Engineer: The target is an HPr family phosphocarrier protein from Brevibacillus: MRMKKRLSITLRRALEPERMRNIVAKANQFDSYILIEHQNVQINAKSRLSTFGFFGAKQGETIVISAAGADAEEALEDLRSFLASE

The starting minibinder is: SEEQLALTYAQIEKAFGGRKGELPSEGEKIWFSEVLDELEKKLKSFPDHPDAKSDMKEVKNLKKKLEEGSESGYKLAKRIAYLIPRVTAYDQ

Structure prediction before any mutation:
Amino acid sequence: MRMKKRLSITLRRALEPERMRNIVAKANQFDSYILIEHQNVQINAKSRLSTFGFFGAKQGETIVISAAGADAEEALEDLRSFLASE
Amino acid sequence: SEEQLALTYAQIEKAFGGRKGELPSEGEKIWFSEVLDELEKKLKSFPDHPDAKSDMKEVKNLKKKLEEGSESGYKLAKRIAYLIPRVTAYDQ
């Protein structure tokens, strides 16, 4: 399925509220359906209410991001690059 | 769902740990305020839902506690987390 992409990220630092807001804002720039999984909770990356599913995501923890749609690869690369930055 | 709520509660439990009596951090105050505003907007779009009045009262109560600094971040987080699946299910 070439329009569905998935990647796993080990957090270099905690997902503080401002970083979580930026993830939601970045996800909304893309048409793809984007999911984030943290500790077996899967959430819609475009929903501000879903940010409670990220609660307590800390340095060293793993999240999984998947995207499905025409721009899925671009979406995942943008989110990966954001999460890799300091 | 009940399973996802239980997982979110477990995440809140771990996140607050030994600071369950502390007020929310400045970042948490902003975050909780934005989530409560979004819940309020959703409640206003379903005024005839049988739970809308009581859930709106809870949202407004939580906003007041957040503004006054009268409740711990831990208790605020749990009460907000309870509302999210309830209110998001209104359009089902």
């Amino acid at each position: 399925m070439r329009m569905k992409k998935r990647l796993s990220i080990t957090l270099r630092r905690a997902l503080e509220p401002e970083r979580m807001r930026n993830i939601v804002a970045k996800a909304n720039q893309f048409d793809s359906y984007i999911l984030i999984e943290h500790q077996n909770v899967q959430i819609n990356a475009k929903s501000r209410l879903s940010t409670f599913g990220f609660f307590g995501a800390k340095q060293g923890e793993t999240i999984v991001i998947s995207a499905a749609g025409a721009d899925a690869e671009e979406a995942l690369e943008d989110l990966r690059s954001f999460l890799a930055s300091e | 769902s009940e399973e996802q709520l239980a997982l979110t509660y477990a995440q809140i439990e771990k996140a607050f740990g030994g600071r369950k009596g502390e007020l929310p951090s400045e970042g948490e105050k902003i975050w909780f305020s934005e989530v409560l505003d979004e819940l309020e907007k959703k409640l206003k779009s379903f005024p005839d839902h049988p739970d809308a009045k009581s859930d709106m009262k809870e949202v407004k109560n939580l906003k007041k506690k957040l503004e006054e600094g009268s409740e711990s971040g831990y208790k605020l987080a749990k009460r907000i987390a309870y509302l999210i699946p309830r209110v998001t299910a209104y359009d089902q």

Analyst: All structures and binding outcomes here are predictions, with no measured affinities behind them.

Engineer: What does A15Y + W31F do?

Analyst: The pair is favored by the calculation and becomes the reference, the design that subsequent mutations build on. In binder helix 1, Ala15 touches only target Phe55, whereas Tyr15 also reaches Glu16 and Pro17. In helix 2, Phe31 gives up tryptophan's hydrogen bond to target Thr51 and its Met20 contact, keeps Pro17, Phe52 and Phe55, and adds Arg21 and Arg48. Aromatic rings plausibly suit this largely nonpolar patch, though neither mutation can be credited alone.

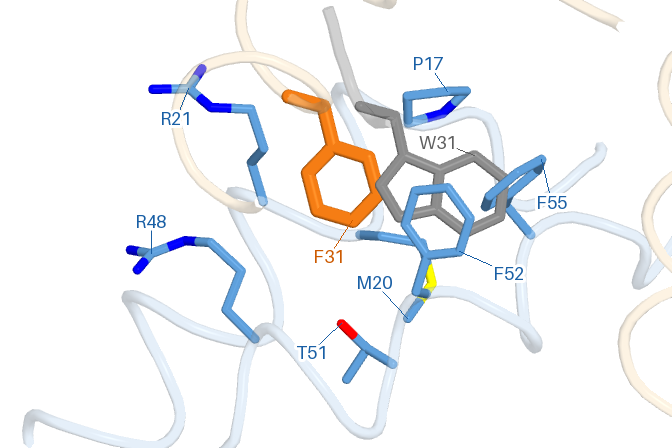
W31F near target Pro17, Thr51, Phe52 and Phe55, with the old side chain gray, the new one orange and target residues blue. Only one of the repeated predictions is pictured each time, with dashes for its possible hydrogen bonds; the discussion ignores those that don't recur across predictions.

Engineer: How does F31H + E34Q compare?

Analyst: It is predicted to be severely damaging. The smaller, more polar His31 retains only target Pro17 and Phe52. Further along helix 2, Gln34 loses glutamate's salt bridges to target Arg21 and Arg48 and merely grazes them. Either loss could contribute.

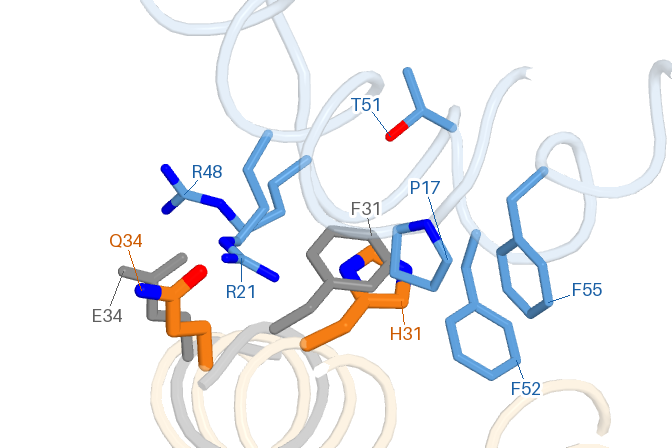
F31H + E34Q with target Pro17, Arg21, Arg48 and Phe52.

Engineer: And Y15A + K20M?

Analyst: The calculation strongly disfavors it. Binder Ala15 keeps target Phe55 but no longer reaches Glu16 or Pro17. Binder loop position 20 makes no lasting target contact as lysine or methionine, so the missing tyrosine ring is the likelier cause, though it isn't isolated.

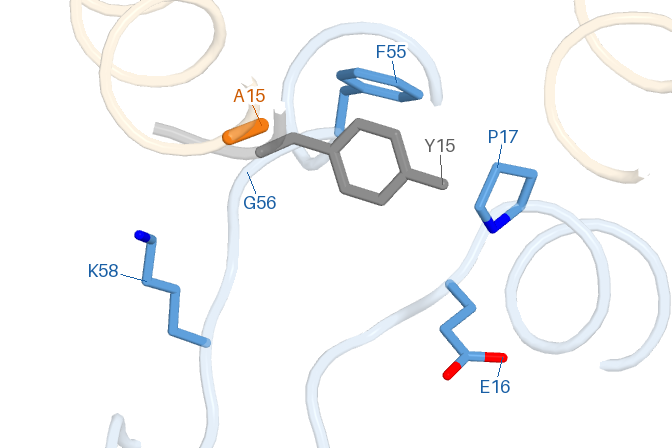
Y15A beside target Glu16, Pro17 and Phe55.

Engineer: What about E38M?

Analyst: It is disfavored by the calculation. Glu38, in binder helix 2, forms a salt bridge with target Arg48 and rests against Leu49. Methionine touches both but carries no charge, which suggests that nonpolar contact cannot replace the ion pair.

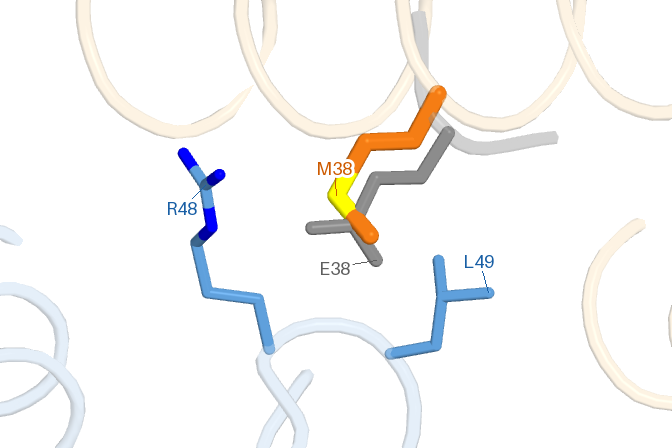
E38M beside target Arg48 and Leu49.

Engineer: What happens with P24A?

Analyst: It is predicted to be tolerated, leaving the reference unchanged. Neither proline nor alanine at this binder loop position stays in contact with the target, which fits the lack of effect.

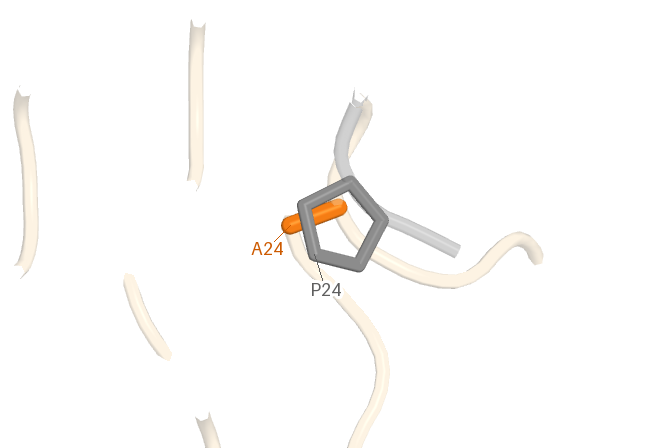
P24A, with no target residue close enough to be drawn.

Engineer: And Q11R + F31K?

Analyst: This pair is predicted to be damaging. In binder helix 1, Arg11 preserves glutamine's hydrogen bond to target His38 but trades Gly53 and Gly56 for Val41. Binder Lys31 hydrogen-bonds to the backbone of target Phe52 and still touches Phe55, yet loses Pro17, Arg21 and Arg48. A positive chain may be a poor substitute for a ring near those arginines, although Arg11 could share the blame.

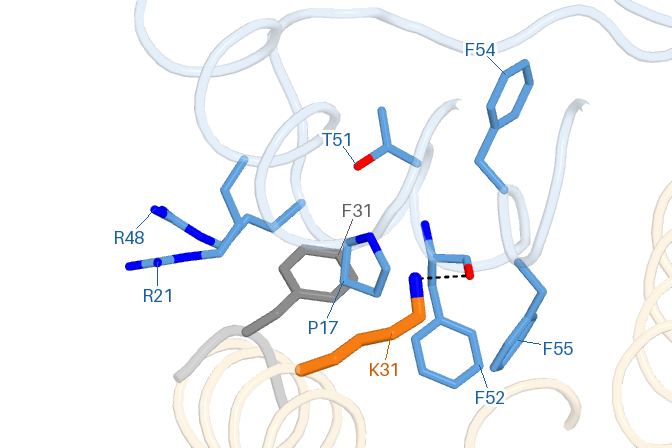
F31K among target Pro17, Arg21, Arg48, Phe52 and Phe55.

Engineer: How does Q11F + L39Q fare?

Analyst: It is heavily disfavored by the calculation, and the binder shifts on the target. Binder Phe11 loses the hydrogen bond to target His38 and lies against Val41, Ile43, Phe52 and Gly53. In helix 2, replacing Leu39 with polar glutamine removes a hydrophobic contact with target Leu49. Either mutation might drive the shift.

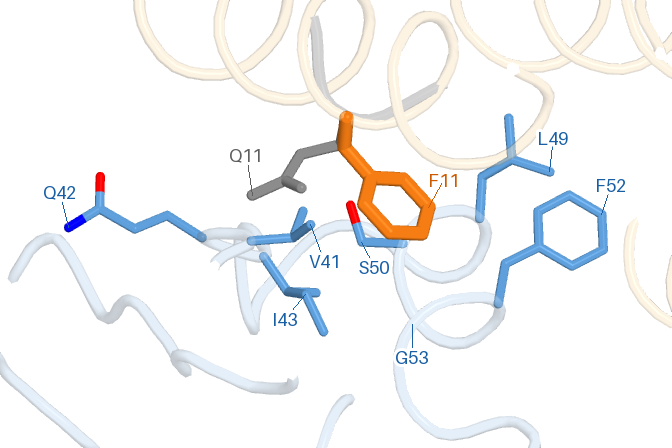
Q11F near target Val41, Ile43, Phe52 and Gly53, with the old binder laid onto the new pose.

Engineer: What about K14L + Y15R?

Analyst: It is predicted to be very damaging. Lys14, in binder helix 1, touches target Lys58 and makes a backbone hydrogen bond with it, while leucine only brushes Lys58 and Gln39. Binder Arg15 keeps target Phe55 but loses Glu16 and Pro17, as alanine does. That hints again at the ring's value without separating the two mutations.

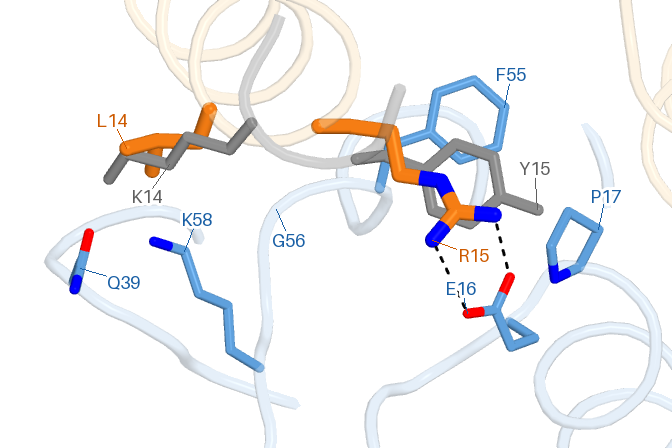
K14L + Y15R with target Glu16, Pro17, Phe55 and Lys58.

Engineer: And E38R?

Analyst: The calculation disfavors it sharply and cannot place the binder reliably, so there are no new contacts to interpret. The mutation puts a positive charge where binder Glu38 pairs with target Arg48, making repulsion a reasonable inference.

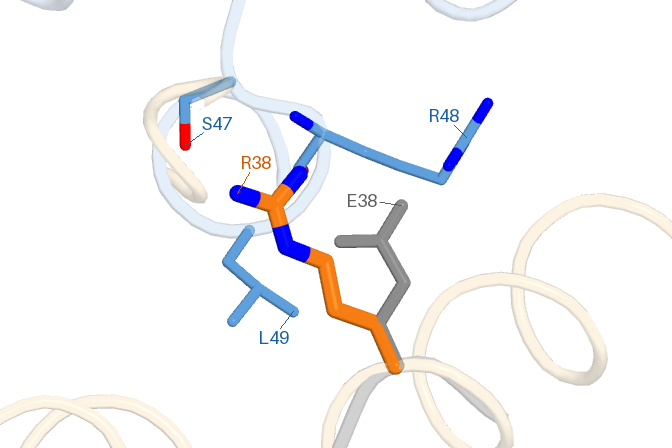
E38R near target Arg48 and Leu49, with the variant laid onto the earlier design's pose.

Engineer: What does I30L do?

Analyst: It is predicted to be tolerated, and the reference stays. Both side chains lean against target Arg21 from binder helix 2, and that contact seems indifferent to their branching.

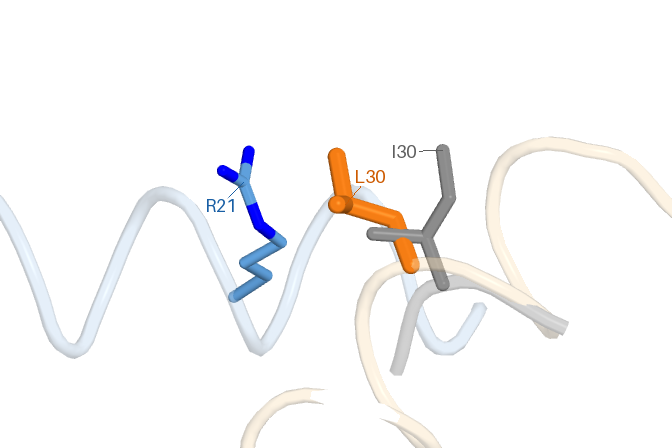
I30L beside target Arg21.

Engineer: And E34Q + E38D?

Analyst: The calculation finds it about neutral, so it isn't kept. Binder Gln34 touches target Arg21 and Arg48 without the salt bridges, while Asp38 maintains the Arg48 bridge and Leu49 contact. This casts suspicion on His31 in the F31H + E34Q step, although Asp38 could be masking a cost of Gln34 here.

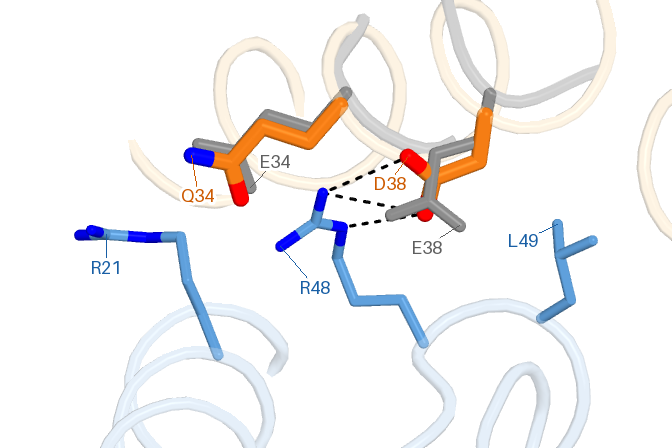
E34Q + E38D with target Arg21, Arg48 and Leu49.

Engineer: How about V35M?

Analyst: It is predicted to be damaging. In binder helix 2, methionine keeps valine's contacts with target Arg48 and Phe52 and adds Leu49. However, binder Phe31 loses touch with target Arg21 and Arg48, and Glu34 loses its Arg48 salt bridge. The longer chain may crowd its neighbors.

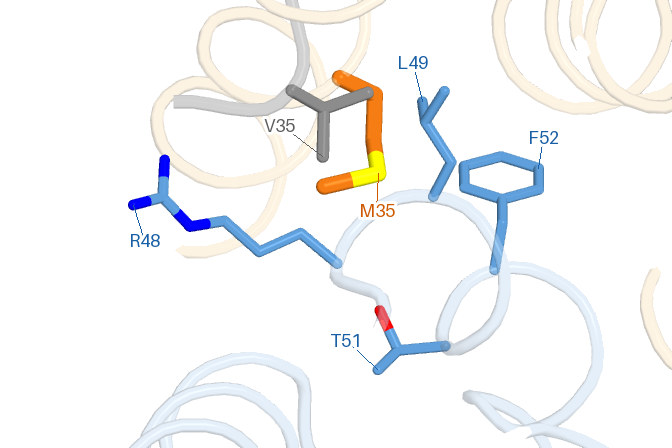
V35M among target Arg48, Leu49 and Phe52.

Engineer: What happens with Q11L?

Analyst: It is predicted to be advantageous and joins Tyr15 and Phe31 in the reference. Binder Leu11 gives up the hydrogen bond to target His38 but still touches that residue, Gly53 and Gly56, and adds Phe54. Along the same helix, binder Gln4 now meets target Val41 and Ile43. Nonpolar packing against the exposed glycine backbone and Phe54 seems worth more than the lost bond.

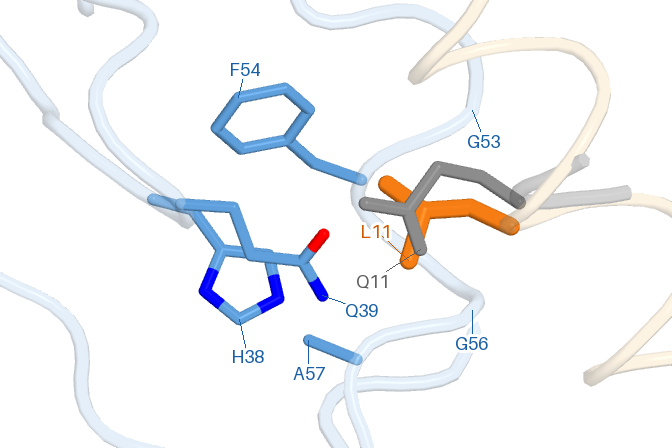
Q11L with target His38, Gly53, Phe54 and Gly56.

Engineer: And L11Y from there?

Analyst: The calculation rates it about equal, so Leu11 stays. Tyrosine covers the same target residues, adds Val41, and hydrogen-bonds to His38, including its backbone. Meanwhile binder Gln4 loses target Val41 and Ile43, so gains and losses may cancel.

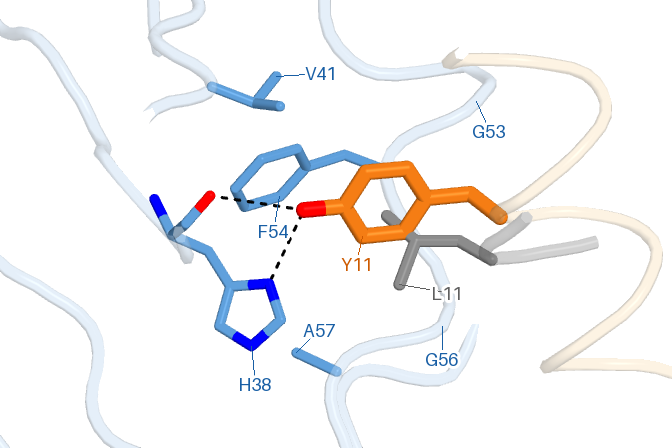
L11Y with target His38, Val41, Gly53 and Phe54.

Engineer: What about E3Y?

Analyst: It is predicted to be tolerated, with no gain to carry forward. Near the start of binder helix 1, Glu3 only skims target Val41. Tyrosine makes fuller contact, but this peripheral spot appears to matter little.

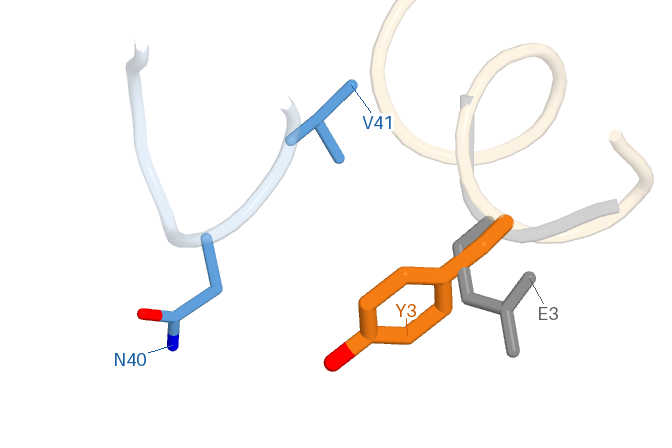
E3Y near target Asn40 and Val41.

Engineer: And E3W?

Analyst: That is also neutral in the calculation, and binder Glu3 remains. Despite its size, tryptophan hardly reaches target Val41, so the interface is much the same.

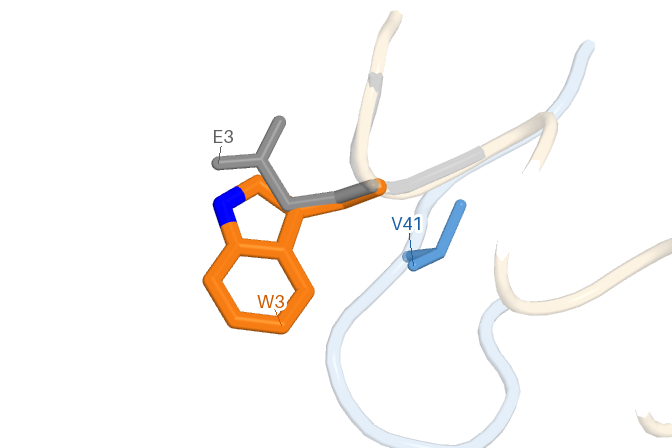
E3W near target Val41.

Engineer: How does Q4I fare?

Analyst: It is predicted to be tolerated and isn't adopted. Binder Ile4 meets the same target strand residues as glutamine, Val41 and Ile43. Making that contact more hydrophobic brings no evident benefit.

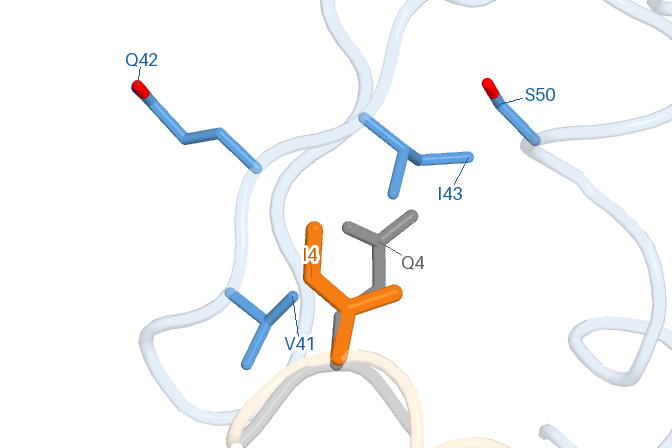
Q4I beside target Val41 and Ile43.

Engineer: What about K14Q + I84Y?

Analyst: The pair is strongly disfavored by the calculation. In the current reference, binder Lys14 forms a salt bridge with target Glu61. Glutamine loses it, keeps the Lys58 contact and hydrogen-bonds to the Gly56 backbone. In binder helix 4, Ile84 touches target Leu49 and Phe52, whereas tyrosine exchanges Phe52 for Ser50. Binder Ala77 also loses that phenylalanine. The missing charge, the disturbed packing or both could be responsible.

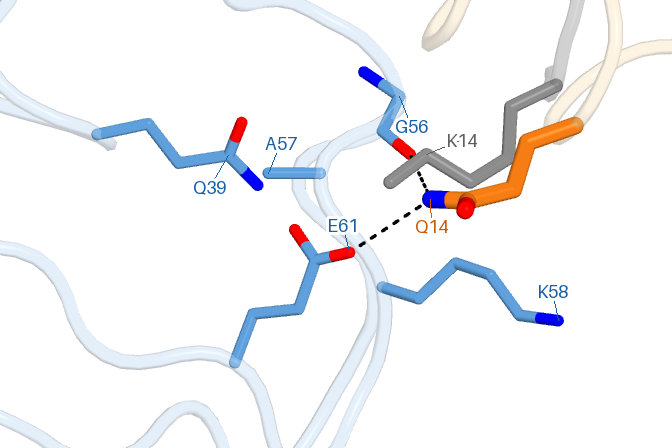
K14Q with target Gly56, Lys58 and Glu61.

Engineer: And E38D by itself?

Analyst: It is favored by the calculation and becomes the reference. Binder Asp38 keeps glutamate's salt bridge to target Arg48 and its Leu49 contact. Nearby, binder Phe31 regains contact with that arginine, Val35 loses it, and Glu34 touches it without a salt bridge. The shorter acid may position Arg48 better, but the contacts don't clearly explain the gain. The neutral E34Q + E38D step hints that Glu34's charge helps too, though that step predates Leu11.

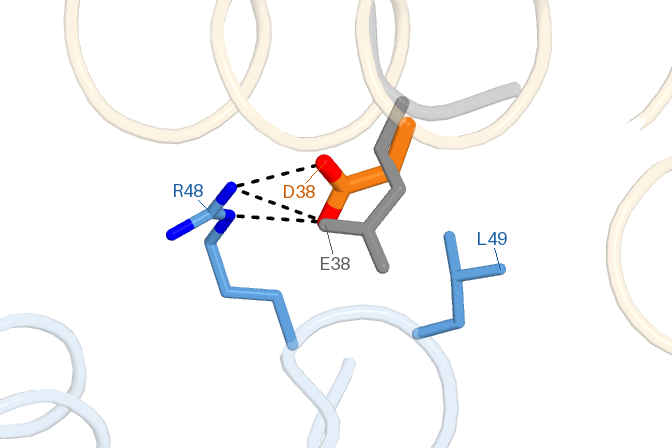
E38D beside target Arg48 and Leu49.

Engineer: Which design comes out best overall?

Analyst: The one carrying Q11L + A15Y + W31F + E38D, which is strongly favored over the start by the calculation and has a confidently predicted interface.

Its sequence is: SEEQLALTYALIEKYFGGRKGELPSEGEKIFFSEVLDDLEKKLKSFPDHPDAKSDMKEVKNLKKKLEEGSESGYKLAKRIAYLIPRVTAYDQ

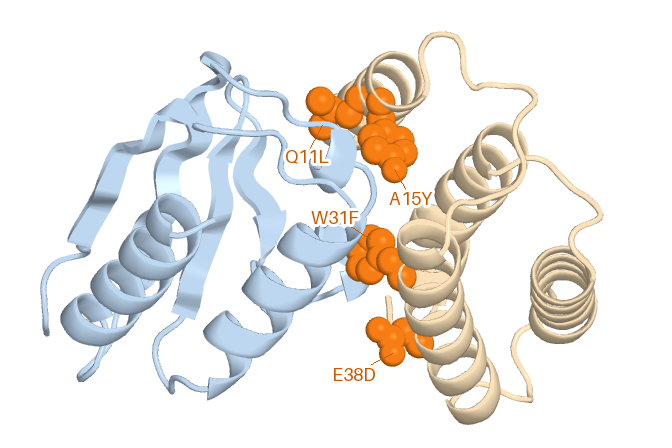
The whole final complex, with the target pale blue, the binder pale orange and the side chains that differ from the start as orange spheres.

Engineer: So what does this target want from a binder?

Analyst: The predictions favor a nonpolar center with matched charges around it. Binder Tyr15 and Phe31, introduced together, lay aromatic rings against target Pro17 and Phe55. Target Phe52 is surrounded by binder Phe31, Phe32, Val35, Ala77, Ile80, Ala81 and Ile84, while Leu39 and Ile84 cover target Leu49. At binder position 11, leucine or tyrosine suits the surface around target Gly53, Phe54 and Gly56.

For charge, the predictions favor an acid at binder position 38, preferably aspartate, facing target Arg48. Binder Glu34 pairs with target Arg21, and Lys14 with Glu61, though neither is tested alone. Binder positions 3, 4, 24 and 30 accept the substitutions tried without benefit.

They argue against removing or reversing the charge at binder position 38, and against lengthening Val35 to methionine. On the less certain evidence of paired mutations, they also discourage losing the rings at 15 and 31, making Leu39 polar or enlarging Ile84.